# Mutating a minibinder against a Flammeovirgaceae response regulator

The target is a response regulator from Flammeovirgaceae, possibly just one domain of it.

Target sequence: MDNNNYLIVEDQDIETMVTSRLIKKWFPDLVSTEKRNGKEALEYLSNSKNKFPGMIMVDLIMPIMDGFEFLERYDKTFHSKHPNTIVIVFTTSINPRDKTKALSFKCVSGFLEKPIGKDELMKVLK

Starting minibinder: NPPPPPPSPEEEERRRIREYLELLRKMMRILRREFLASPEEDGGSEDDAENRAILRAMEREYRRLAALLQ

Co-folded model of the target and the binder:
Amino acid sequence: MDNNNYLIVEDQDIETMVTSRLIKKWFPDLVSTEKRNGKEALEYLSNSKNKFPGMIMVDLIMPIMDGFEFLERYDKTFHSKHPNTIVIVFTTSINPRDKTKALSFKCVSGFLEKPIGKDELMKVLK
Amino acid sequence: NPPPPPPSPEEEERRRIREYLELLRKMMRILRREFLASPEEDGGSEDDAENRAILRAMEREYRRLAALLQ
Repeated sequence: MDNNNYLIVEDQDIETMVTSRLIKKWFPDLVSTEKRNGKEALEYLSNSKNKFPGMIMVDLIMPIMDGFEFLERYDKTFHSKHPNTIVIVFTTSINPRDKTKALSFKCVSGFLEKPIGKDELMKVLK
Repeated sequence: NPPPPPPSPEEEERRRIREYLELLRKMMRILRREFLASPEEDGGSEDDAENRAILRAMEREYRRLAALLQ
């Protein structure tokens, strides 16, 4: 990661709180920004006054703009400018088609099942 | 043979509730494991209070959703 800021894109408050508390315990230097859907996440990333995150964790299933639409736009607009940002899909979906589709985006570095585990996250961060 | 009919909206909603209950159970288990053995058991830590509040919120949501399956 290029810096200690990361972005969580998740519509469920309880899931966001648990994820951020676990990551804070495992990696105390990391600082989260939290957005509720893909649209809000893209608006945040497009604002040049915001520090671009070193890691993005995005759920596939969200209202307004789901994770696949977010990844498509991210891949087109941001990936080439931020090649060191780690993009992780984290989701409850066990559907192999969802995993294959998510990993087809050049920006995606990992696909993790919820709830997030320390060892699985460490593997993607290496 | 034609494929089986898709589940009804009611069946799909119950399936989603069961799946979310299982996720809540997993999250509560992990949160307890990661924070339960804190050397500071006297409750003076701000982090401990926040973690316990999150656990209580998850327990309430679990009970609420489980009641919908009855």

All structures here are computed rather than measured, so read every effect on binding as a prediction.

## Round 1: Asn1Pro

Asn1, in the binder's opening loop, has no lasting contact with the target. The bottom line on Asn1Pro is that predicted binding is essentially unaffected, so the starting design remains the baseline. Proline makes no lasting contact either, which probably explains the result, although binder Glu34 stops packing against target Trp26.

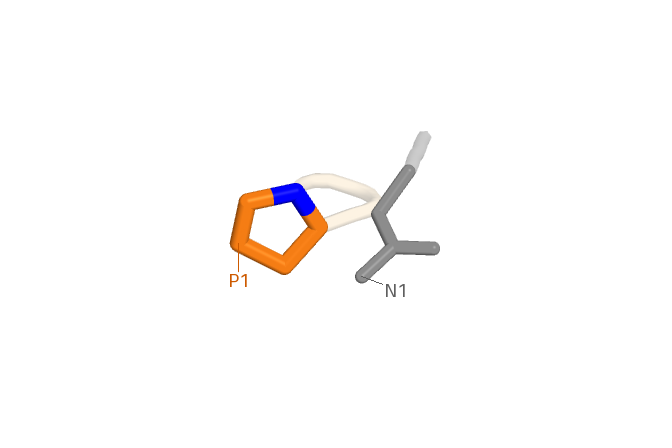
Asn1Pro, with the old side chain in gray and the new one in orange; target residues, blue in these close-ups, are too distant to appear here. In every panel, a dashed line is a polar contact in that particular model; the discussion ignores those that don't recur across predictions.

## Round 2: Leu23Glu

Leu23, in the binder's first helix, packs against target Glu15, Thr92 and Lys114. Against the baseline, Leu23Glu is predicted to make a far poorer binder, and it is dropped. The mutant has no reliable pose from which to read contacts. Plausibly, the site needs leucine's snug nonpolar fit, and a negative charge is unwelcome beside Glu15.

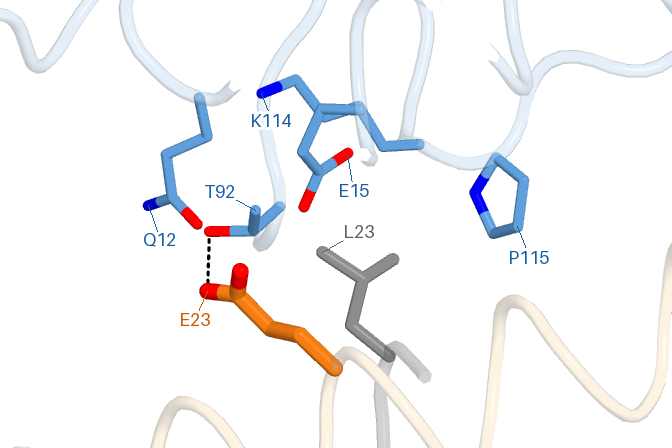
Leu23Glu, shown with target Gln12, Glu15, Thr92, Lys114 and Pro115.

## Round 3: Met58Ile

Met58, in the binder's second helix, rests on target Ile14 and Val18. The modeled effect of Met58Ile on binding is favorable, and this design becomes the baseline. Isoleucine keeps only the Ile14 contact, while binder Met27 now reaches Ile14 too. The shorter, stiffer side chain may let both helices settle around that hydrophobic residue.

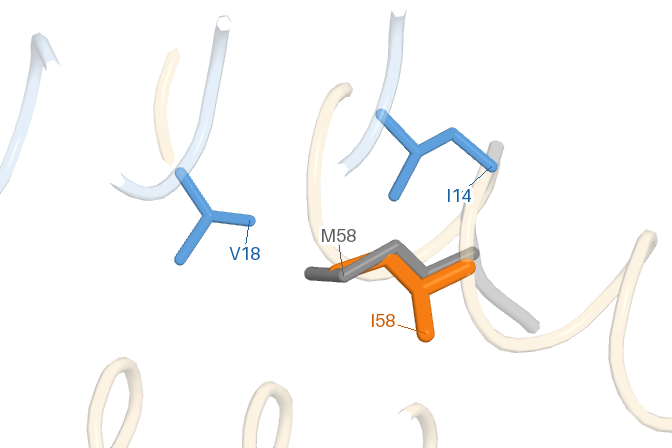
Met58Ile beside target Ile14 and Val18.

## Round 4: Glu50Tyr

Glu50, in the second helix, packs against target Arg21 and forms a salt bridge with it. Glu50Tyr comes out with about the same predicted binding and is not kept. Tyrosine preserves the packing but gives up the charge pair. That bridge may be dispensable because binder Asp47 also pairs with Arg21.

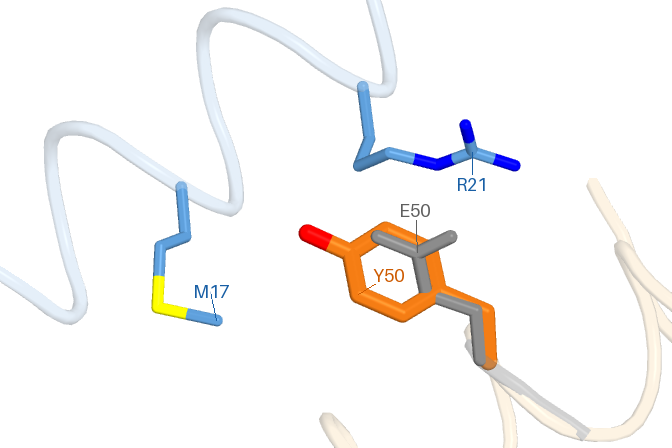
Glu50Tyr with target Met17 and Arg21.

## Round 5: Ala57Phe

Ala57, further along the second helix, only grazes target Ile14. Ala57Phe is predicted to leave the binder about as good as the baseline, so alanine stays. The new ring packs onto Ile14, but binder Met27 loses its own contact there. One hydrophobic contact seems simply to replace another.

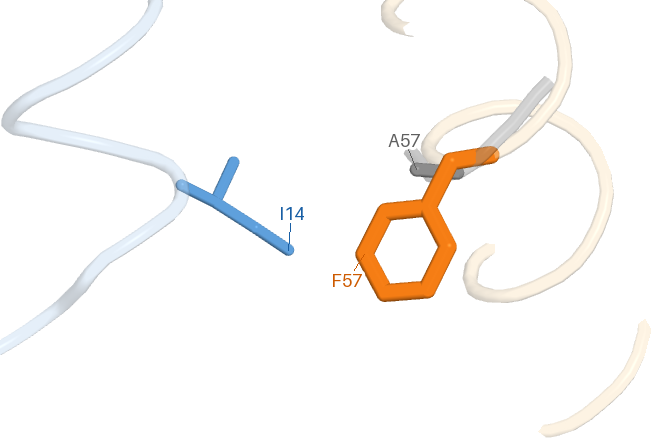
Ala57Phe next to target Ile14.

## Round 6: Tyr20Arg

In the baseline, Tyr20 of the first helix just brushes target Gln12, Ile14 and Glu15. The computed effect of Tyr20Arg is better binding, and it joins Met58Ile in the new baseline. Arginine forms a hydrogen bond to Gln12 and a salt bridge with Glu15, and binder Leu24 gains packing against Ile14. A long, positively charged hydrogen bond donor likely suits this polar, acidic spot better than a loosely placed ring.

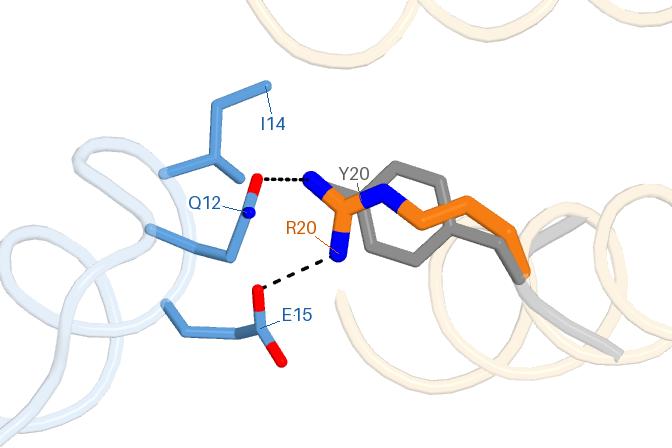
Tyr20Arg with target Gln12, Ile14 and Glu15.

## Round 7: Met27Asn

Met27 extends from the first helix to target Ile14, Glu15, Val18 and Pro115. The upshot of Met27Asn is little change in predicted binding, and the baseline stands. Asparagine still packs against Val18 and donates a hydrogen bond to Glu15. That bond may offset the lost contacts with Ile14 and Pro115.

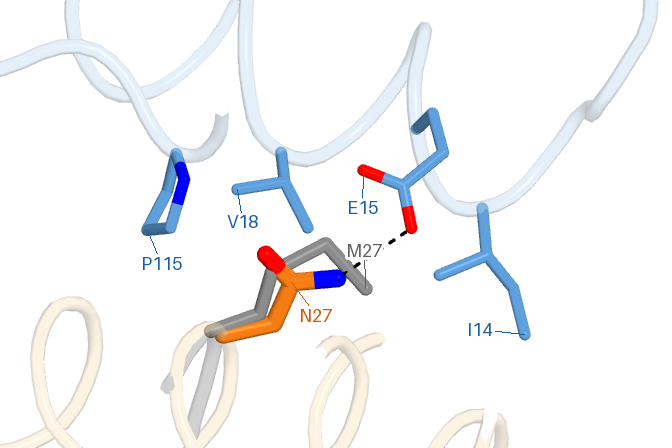
Met27Asn among target Ile14, Glu15, Val18 and Pro115.

## Round 8: Ile54Thr

Ile54, in the second helix, lies against target Met17 and Arg21. Compared with the baseline, Ile54Thr is expected to bind about equally well, and it is set aside.

Threonine touches Met17 and Val18 instead, while binder Leu31 gains target Leu22 and binder Ile58 regains target Val18. Three other contacts go: the salt bridge from binder Lys26 to target Glu113, binder Met27's packing against Glu15, and binder Glu34's against Lys25. The gains and losses appear to cancel.

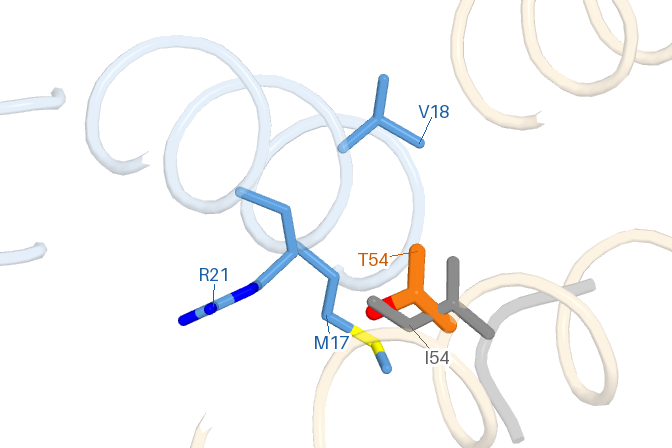
Ile54Thr with target Met17, Val18 and Arg21.

## Round 9: Asp47Trp

Asp47, in the second helix, makes a salt bridge with target Arg21. The modeled effect of Asp47Trp is roughly neutral, so aspartate stays. Tryptophan finds no stable partner on the target. The lost bridge apparently matters little, perhaps because water competes well for exposed charges.

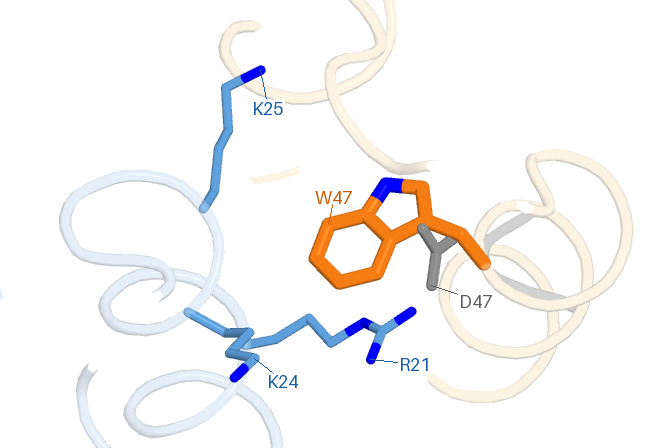
Asp47Trp near target Arg21, Lys24 and Lys25.

## Round 10: Glu50Leu

In the current baseline, binder Glu50 makes only glancing contact with target Arg21. Glu50Leu ends up with predicted binding much as before and is not adopted. Leucine packs against Arg21, as tyrosine did, suggesting that extra packing here is worth little.

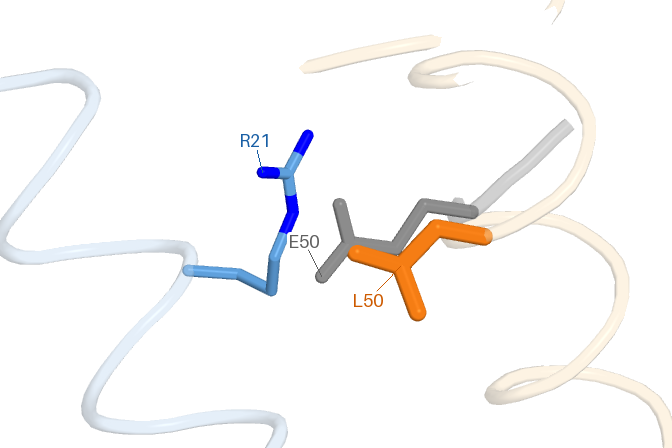
Glu50Leu beside target Arg21.

## Round 11: Ile30Trp

Ile30, in the first helix, sits against a hydrophobic patch formed by target Leu22, Trp26 and Pro115. Relative to the baseline, Ile30Trp is predicted to be a much weaker binder, and it is discarded.

Tryptophan keeps all three contacts and adds target Ile116 and Gly117, while binder Glu34 loses its packing against Trp26. The same loss was harmless in round 1, so the contacts alone don't explain the drop. The large ring may be too bulky to fit without strain.

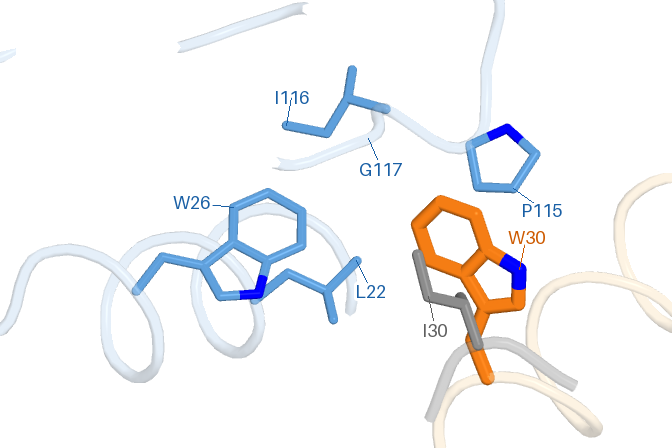
Ile30Trp with target Leu22, Trp26, Pro115, Ile116 and Gly117.

## Round 12: Met27Arg

Binder Met27 still touches target Ile14, Glu15, Val18 and Pro115. The computed effect of Met27Arg on binding is strongly detrimental, so methionine stays.

Arginine forms a salt bridge with Glu15 and packs against target Val18, Lys114 and Pro115. However, binder Arg20 loses its own bridge to Glu15, and binder Leu23 loses contact with Glu15 and Lys114. Since asparagine was tolerated, polarity alone is unlikely to be the problem. A long, charged side chain probably displaces its neighbors from their partners.

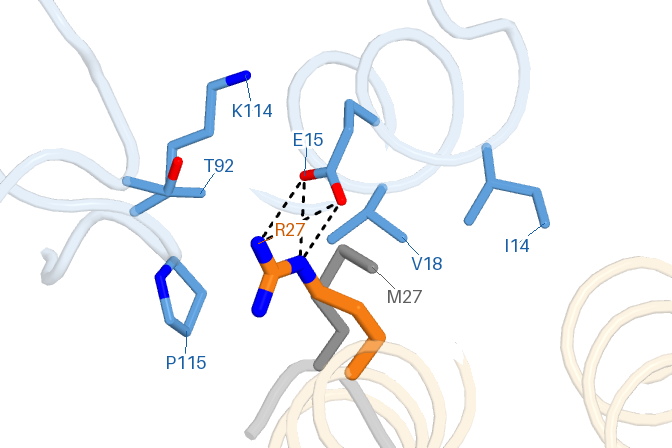
Met27Arg among target Ile14, Glu15, Val18, Thr92, Lys114 and Pro115.

## Round 13: Ile30Thr

Binder Ile30 again starts out against target Leu22, Trp26 and Pro115. The verdict on Ile30Thr is no real change in predicted binding, and the baseline holds. Threonine, also branched but smaller, retains only the Leu22 contact. Taken with the tryptophan result, this suggests the site forgives a little empty space more readily than extra bulk.

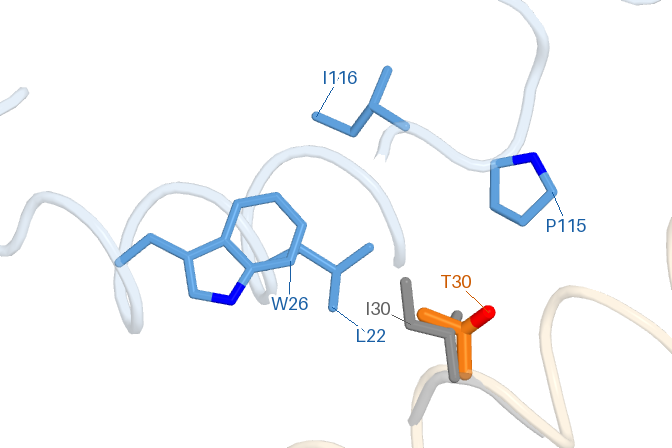
Ile30Thr with target Leu22, Trp26, Pro115 and Ile116.

## Round 14: Glu50Arg

Binder Glu50 remains at the fringe of target Arg21. Set against the baseline, Glu50Arg is predicted to bind about the same, and it is not carried forward. The new arginine packs against Arg21, bringing two positive charges close together. With acidic, aromatic, aliphatic and basic residues all faring alike, this position probably contributes little.

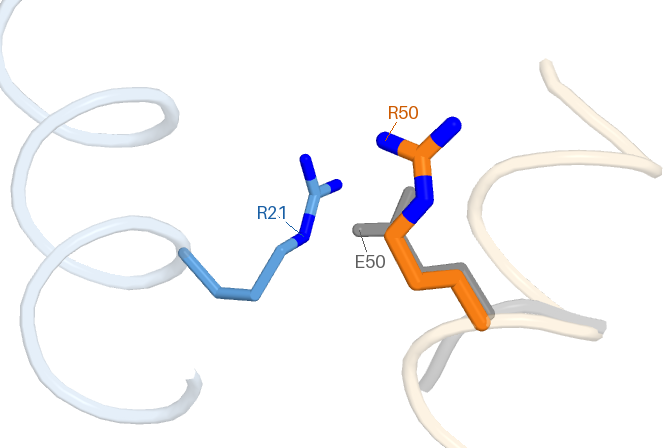
Glu50Arg next to target Arg21.

## Round 15: Leu23Phe

Binder Leu23 nestles against target Glu15, Thr92 and Lys114. The predicted effect of Leu23Phe is a large loss of binding, so leucine is retained.

Phenylalanine keeps those partners and adds Pro115, and binder Phe35 picks up target Leu22. Meanwhile, binder Leu24 loses target Ile14, binder Ile30 loses target Trp26, and the bridge from binder Lys26 to target Glu113 breaks. The ring may nudge the whole helix out of place. With glutamate also faring badly, both shape and nonpolar character seem to matter here.

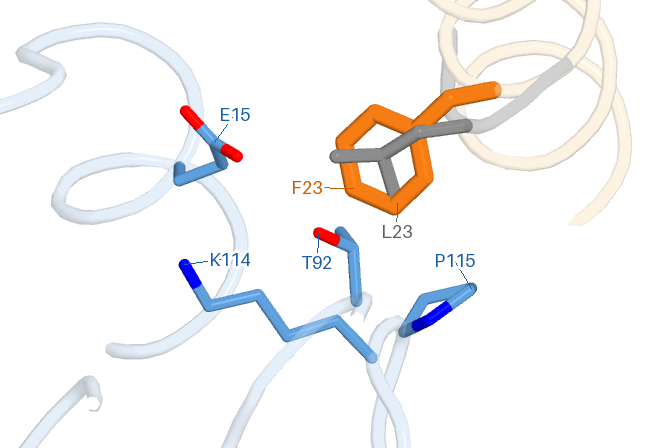
Leu23Phe with target Glu15, Thr92, Lys114 and Pro115.

## Round 16: Lys26Arg

Lys26, in the first helix, forms a salt bridge with target Glu113 and packs against Pro115. The bottom line on Lys26Arg is nearly unchanged predicted binding, and lysine stays. Arginine reproduces both contacts, so either long, positive side chain appears to serve.

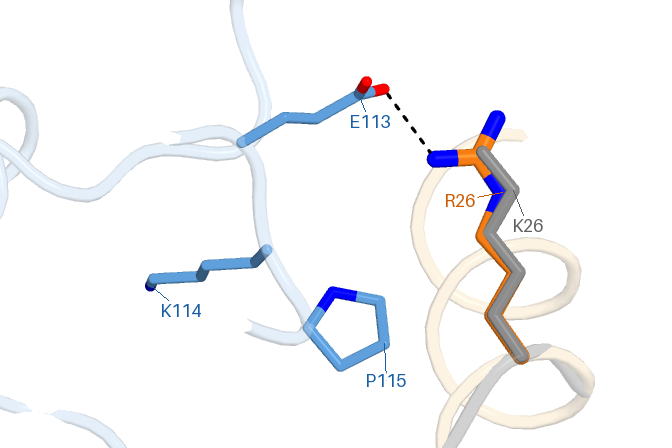
Lys26Arg with target Glu113, Lys114 and Pro115.

## The best design

The best design carries Met58Ile and Tyr20Arg. It is predicted to bind far better than the starting design, and its interface is modeled with confidence.

Final sequence: NPPPPPPSPEEEERRRIRERLELLRKMMRILRREFLASPEEDGGSEDDAENRAILRAIEREYRRLAALLQ

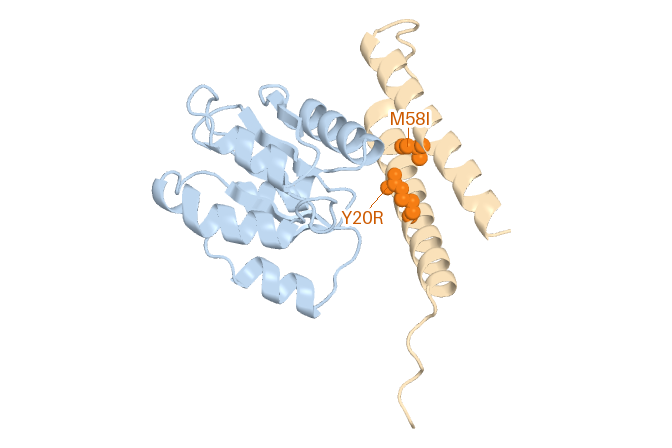
The final complex, with the target in pale blue, the binder in pale orange and the side chains that differ from the start as orange spheres.

## What this target wants

The predictions favor a first helix that fits closely without crowding. On the binder, position 23 prefers leucine against target Glu15, Thr92 and Lys114. Position 27 accepts methionine or asparagine over target Val18, and position 30 accepts isoleucine or threonine against target Leu22. Binder Leu31, Glu34 and Phe35 extend this face across target Val18, Arg21, Leu22, Lys25 and Trp26, though they were never mutated.

The models also favor arginine at binder position 20, pairing with target Gln12 and Glu15, and isoleucine at 58, which joins binder Leu24, Met27 and Glu61 around target Ile14. At binder position 26, lysine or arginine can pair with target Glu113. Binder positions 47, 50 and 54, around target Arg21, and nearby 57 tolerate the replacements tried but gain nothing.

The changes to avoid, by these predictions, are glutamate or phenylalanine at binder position 23, arginine at 27 and tryptophan at 30. Along this helix, a bigger side chain can touch more of the target and still leave predicted binding much worse.